The site considered here, on an Mth938-like domain-containing protein from Alphaproteobacteria, poses a problem of mixed chemistry. Nonpolar side chains and exposed strand backbone lie between helices rich in charged groups, so a binder must cover greasy surface while finding partners for the polar atoms it displaces from water.

The target sequence is: MSDDQLHLPGQYAIDSYGNGGFRFADMSHKGSLLILPAAMSNWPVKDGDELIETQFTKIIEQADSIDILVLGMGDKMYIPPKPIRQMCKQAGIVIEFMSTSNAVRTYNVLLDEQRRIAAALIAIE

The starting design, an 87-residue minibinder, is: SSELYRKLIEIAGFRLADEIINDDDDIVDEKAFEKYYKKKIKNLDELAEIVKKDPKNKKLLEQVEDVKEDVKNFRKQVKEMVKEANQ

The binder meets the target through helix 1, the loop that follows it, and helix 3. Each mutant is compared with the parent, meaning the best design up to that point. All structures and binding outcomes are computational estimates, and none has been measured.

The first mutant changes helix 1, with I to V at position 9 and A to S at position 12. I9 rests on the target's R105, T106 and V109, while A12 only grazes its M98 and T106. Our calculations indicate that the pair favors complex formation. Both new residues keep the old contacts, which leaves the gain unexplained and attributable to neither alone. This mutant becomes the parent.

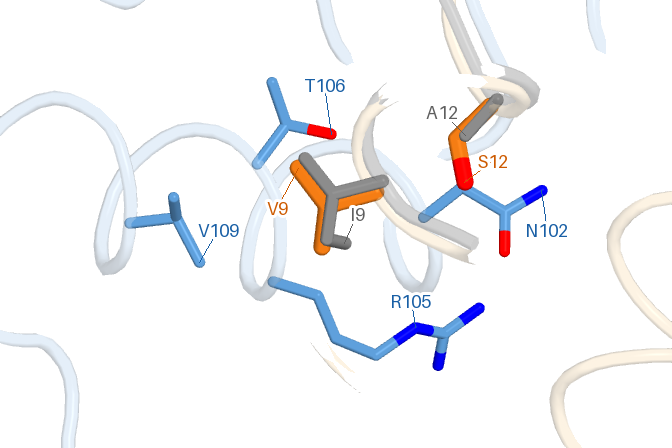
I to V at position 9 and A to S at position 12 near target N102, R105, T106 and V109, with old side chains gray, new ones orange and target residues blue. Throughout, dashed lines are the polar contacts of just the one model drawn; the text goes by what most predictions agree on, which may be fewer bonds.

In helix 3, N to Q at position 73 accompanies V to A at position 78. N73 lies against target M77, and V78 brushes target I79. Set against the parent, the mutant is indistinguishable in predicted binding. Q73 also reaches target K76, while binder D23 loses its salt bridge to target R85, so small changes may cancel. The parent stays.

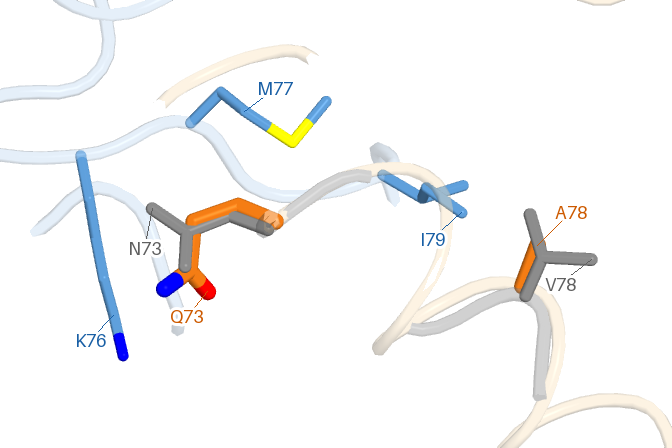
N to Q at position 73 and V to A at position 78, with target K76, M77 and I79.

The next replacements are F to Q at loop position 14 and F to L at position 74. Both rings contact target M77 and F97, and F74 also meets I79. The pair is predicted to leave the interaction essentially unchanged, and is not kept. Q14 gives up M77 but touches F97 and hydrogen bonds to it, backbone to backbone, while L74 retains the old partners. Neither position appears to need an aromatic ring.

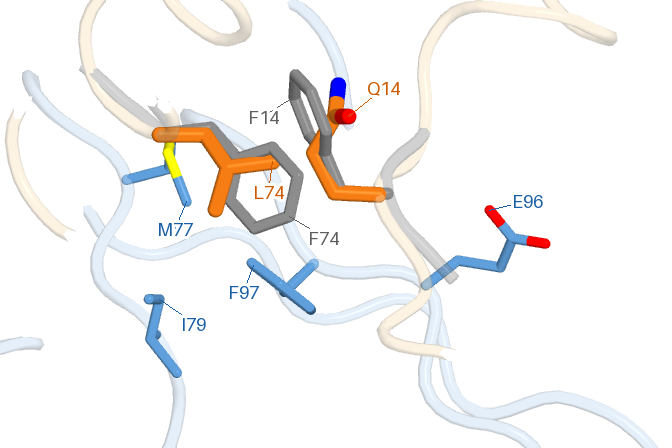
F to Q at position 14 and F to L at position 74, with target M77, I79, E96 and F97.

Another mutant combines F to W at position 14 with L to M at position 16. F14 sits on target M77 and F97, whereas L16 has no persistent contact in this parent. By our calculations, the combination disfavors complex formation. W14 keeps those partners and M16 reaches target I79 and F97, but binder D70 loses its contact with target M77 and its hydrogen bond to the S99 backbone. The bulky indole may crowd this region, although its effect is not isolated.

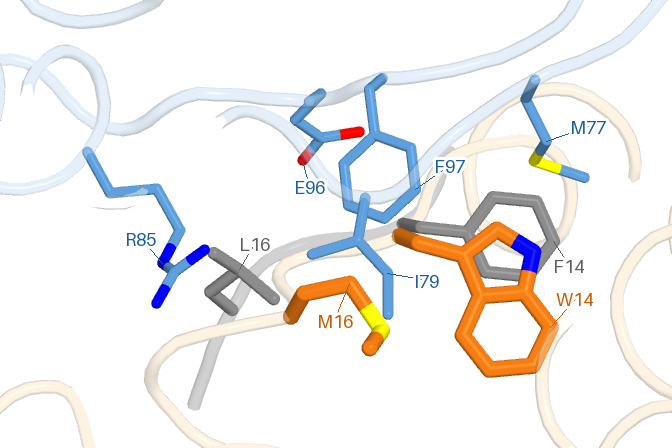
F to W at position 14 and L to M at position 16, with target M77, I79, R85, E96 and F97.

V to E at position 9 is paired with D to T at position 70. V9 covers target R105, T106 and V109, and D70, in helix 3, touches target M77 and hydrogen bonds to S99 and N102. Predicted binding is far inferior to the parent's. The binder shifts, with E9 just skimming target L110 and R115, and T70 lying on N102 without the hydrogen bonds. A carboxylate probably suits the nonpolar seat of V9 poorly, and T70 may add to the damage.

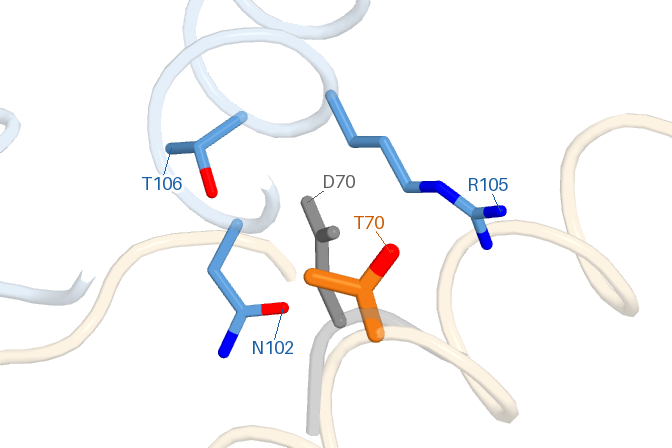
D to T at position 70, with target N102, R105 and T106 and the old binder laid onto the new pose.

F to M at position 14 comes with D to S at position 70, altering the ring on target M77 and F97 and the carboxylate bonded to target S99 and N102. The modelled interaction is about as strong as before, and the parent stands. M14 keeps the ring's partners, while S70 makes only glancing contact with M77 and N102. The hydrogen bonds of D70 thus seem dispensable here, unless M14 offsets their loss.

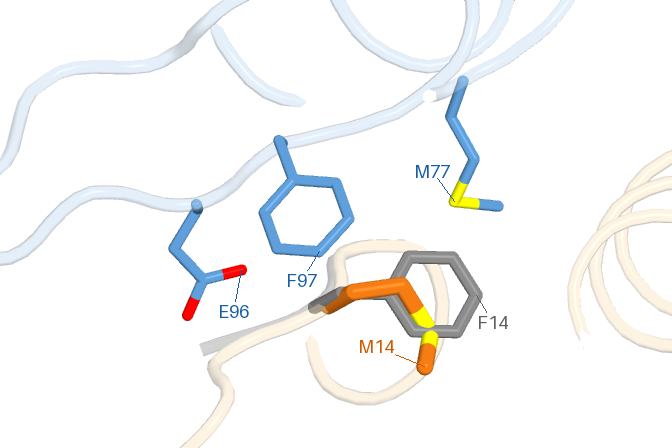
F to M at position 14, with target M77, E96 and F97.

Helix 3 next receives Q to E at position 63 and Q to L at position 77. Q63 leans on target R105, and binder Q77 contacts target Y78 and I79 while hydrogen bonding to the backbone of M77 and I79. The calculations show a neutral effect on complex formation, so neither is retained. E63 forms a salt bridge with R105, and L77 preserves the packing but cannot make the hydrogen bonds. One polar interaction may simply pay for the others.

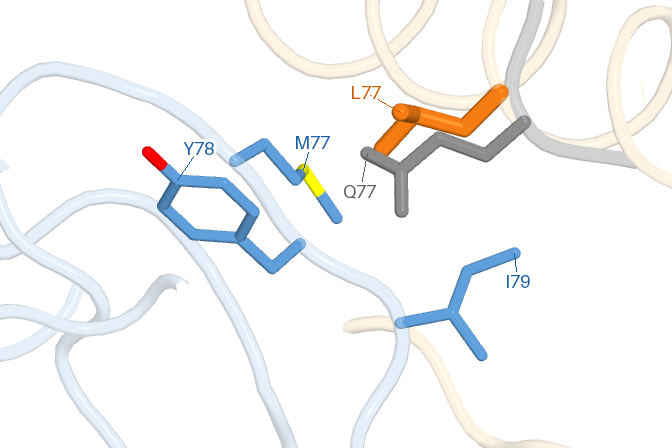
Q to L at position 77, with target M77, Y78 and I79.

L to H at position 16 and N to R at position 73 replace a leucine without a stable partner and an asparagine resting on target M77. Against the parent, the mutant's computed binding is inferior. H16 finds no partner either, and R73 leaves M77 to hydrogen bond with the backbone of target D75. The lost packing, or a positive charge near target K76, could be responsible, though H16 cannot be excluded.

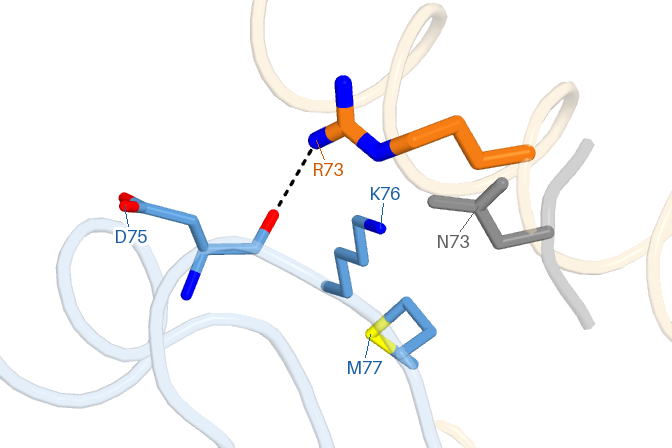
N to R at position 73, with target D75, K76 and M77.

In helix 1, Y to R at position 5 joins V to I at position 9. Both old residues lie on target R105 and V109, with V9 also touching T106. Together the replacements weaken the predicted interaction. I9 keeps the valine's contacts, but R5 makes no lasting ones, and binder R6 loses its salt bridge to target D112. Arginine is the likelier cause, since it removes a flat packing surface and brings like charge toward R105.

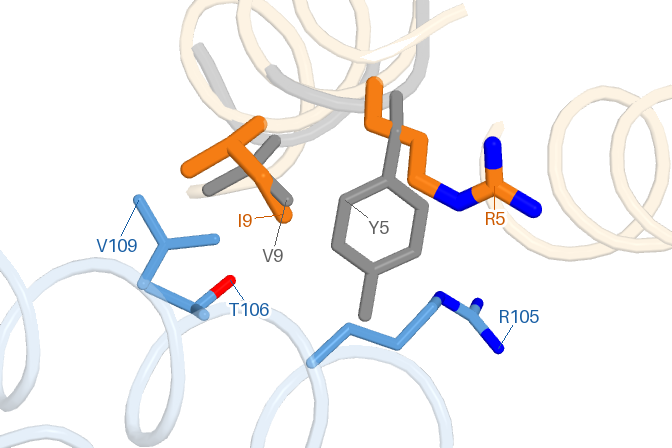
V to I at position 9 and Y to R at position 5, with target R105, T106 and V109.

V to I at position 9 recurs with L to M at position 16. V9 occupies the patch of target R105, T106 and V109, while L16 is largely unengaged. Our calculations find the pair neutral toward complex formation, and the parent is unchanged. I9 fills the same patch and M16 remains unengaged. Both seem tolerated, which strengthens the case against R5 and W14 in the earlier mutants.

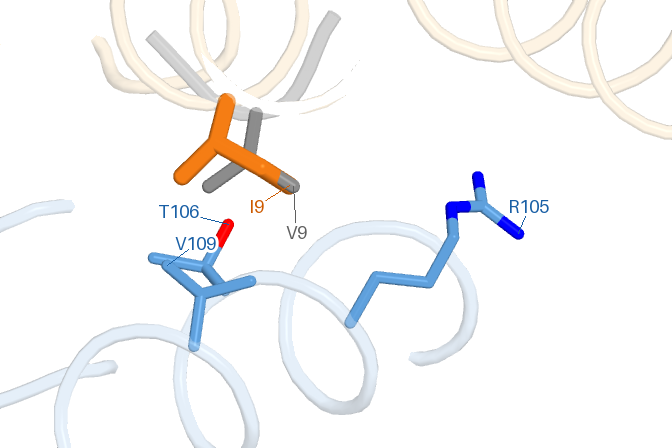
V to I at position 9, with target R105, T106 and V109.

V to Q at position 9 is combined with D to Q at loop position 23. V9 packs against target R105, T106 and V109, and D23 forms a salt bridge with target R85 and a backbone hydrogen bond to Q86. Predicted binding proves inferior to the parent's. Q9 retains only V109, binder Y5 loses its hold, and Q23 keeps just a hydrogen bond to R85. A longer, polar residue at position 9 plausibly unseats helix 1, but either replacement could contribute.

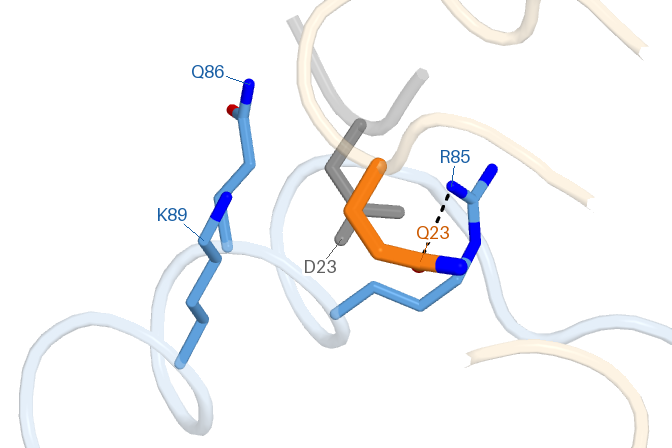
D to Q at position 23, with target R85, Q86 and K89.

Within the loop, F to M at position 14 is now paired with D to T at position 23. F14 contacts target M77 and F97, and D23 engages target R85 and Q86. This pairing is predicted to strengthen the interaction. M14 packs against F97 and bonds to its backbone, while T23 gives up the salt bridge, keeps the bond to Q86 and nestles against R85, Q86 and K89. Threonine may fit well along these side chains' aliphatic stems, though neither replacement is tested alone. Both pass into the new parent.

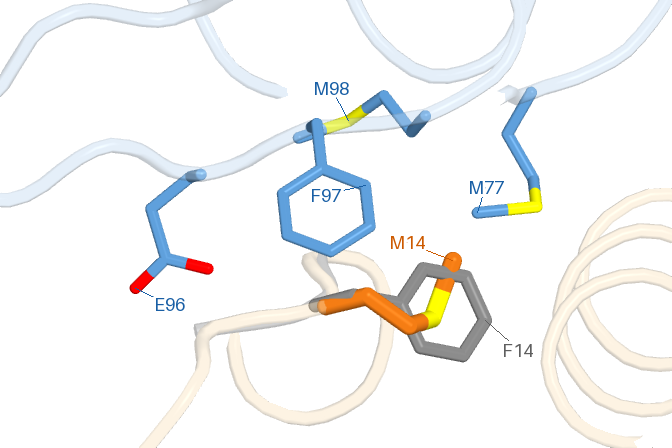
F to M at position 14, with target M77, E96, F97 and M98.

V to I at position 9 then accompanies D to W at loop position 26. V9 lies on target R105, T106 and V109, and D26 pairs with target R85. The calculations indicate that this mutant strongly disfavors complex formation. I9 again preserves its patch, but W26 merely rests on R85, and binder T23 loses its packing. Since I9 was tolerated before, the likely cause is the exchange of a complementary charge for a bulky ring.

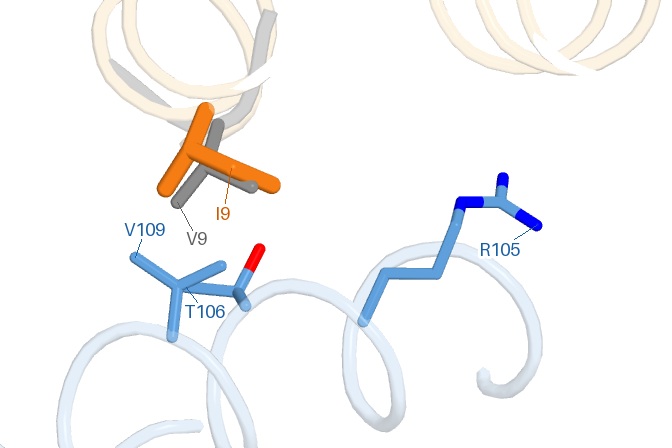
V to I at position 9, with target R105, T106 and V109.

Y to R at position 5 is next combined with M to F at position 14. Y5 covers target R105 and V109, and M14 sits on target F97. Compared with the parent, the mutant is inferior in modelled binding. F14 regains target M77, but R5 is again without a partner and the salt bridge from binder R6 to target D112 again disappears. The repetition implicates R5, although restoring F14 may also cost something.

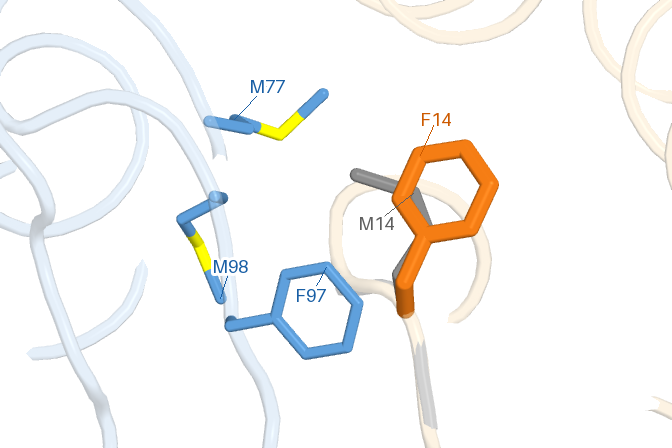
M to F at position 14, with target M77, F97 and M98.

D to V at position 70 and F to Y at position 74 both alter helix 3. D70 touches target M77 and M98 and hydrogen bonds to S99 and N102, while F74 lies on target M77, I79 and F97. The pair greatly weakens the predicted interaction. The binder is displaced, bringing V70 to target N102 and R105, and Y74 to M77, M98 and the F97 backbone. Valine, like threonine, branches at the beta carbon and may fit poorly where serine was tolerated, but the added hydroxyl of Y74 could also drive the shift.

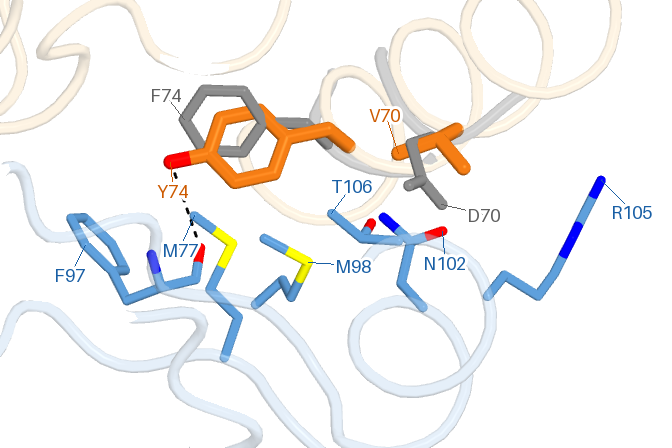
D to V at position 70 and F to Y at position 74, with target M77, F97, M98, N102, R105 and T106 and the old binder laid onto the new pose.

Farther along helix 3, K to E at position 79 and N to K at position 86 replace binder residues with no sustained target contact. Our calculations indicate that the pair favors complex formation. Neither new residue makes such contact either, so the interface does not explain the gain, and an effect on helix stability or long-range electrostatics is only conjecture. Both are kept.

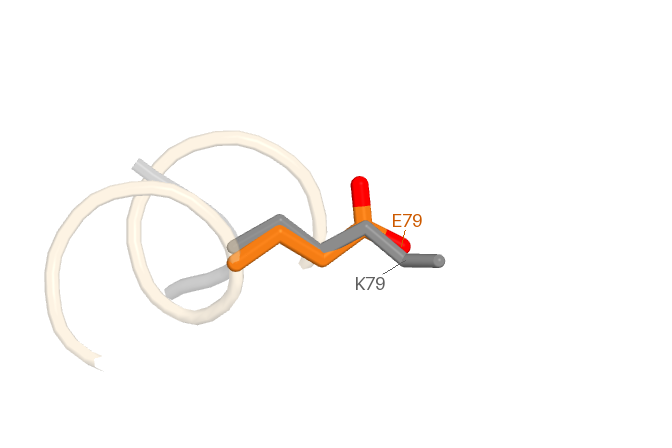
K to E at position 79, with no target residue close enough to be drawn.

This mutant is the best design overall, carrying V9, S12, M14, T23, E79 and K86. Its interface is confidently modelled, and its predicted binding is far better than that of the starting design.

Its sequence is: SSELYRKLVEISGMRLADEIINTDDDIVDEKAFEKYYKKKIKNLDELAEIVKKDPKNKKLLEQVEDVKEDVKNFRKQVEEMVKEAKQ

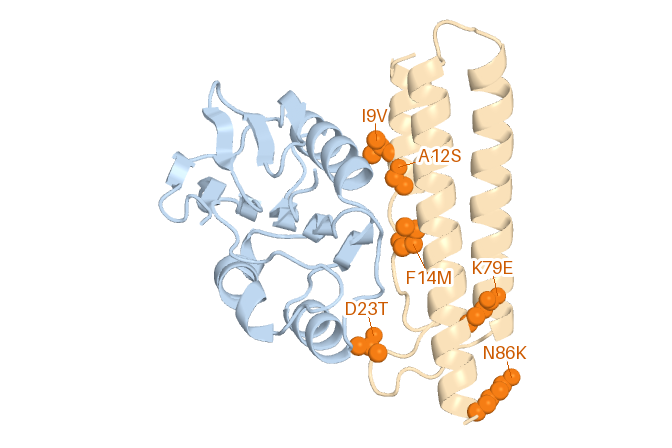
The final complex, with the target pale blue, the binder pale orange and side chains that differ from the start as orange spheres.

For this target, the predictions favor a helix 1 that lays tyrosine at position 5 and valine or isoleucine at position 9 on target R105 and V109, with binder R6 reaching target D112 and E113. In the loop, they favor a backbone hydrogen bond from position 14 to target F97, methionine there together with threonine at position 23, and aspartate at position 26 facing target R85. Binder R15 and D18 pair with target E96 and K89, though neither was varied. On helix 3, they favor a small polar residue at position 70, with aspartate bonding to target S99 and N102, and phenylalanine or leucine at position 74 over target M77, I79 and F97.

With the caution that every replacement came in a pair, the predictions argue against arginine at binder positions 5 and 73, glutamate or glutamine at 9, tryptophan at 14 and 26, and threonine or valine at 70, as well as the tyrosine at 74 that accompanied valine.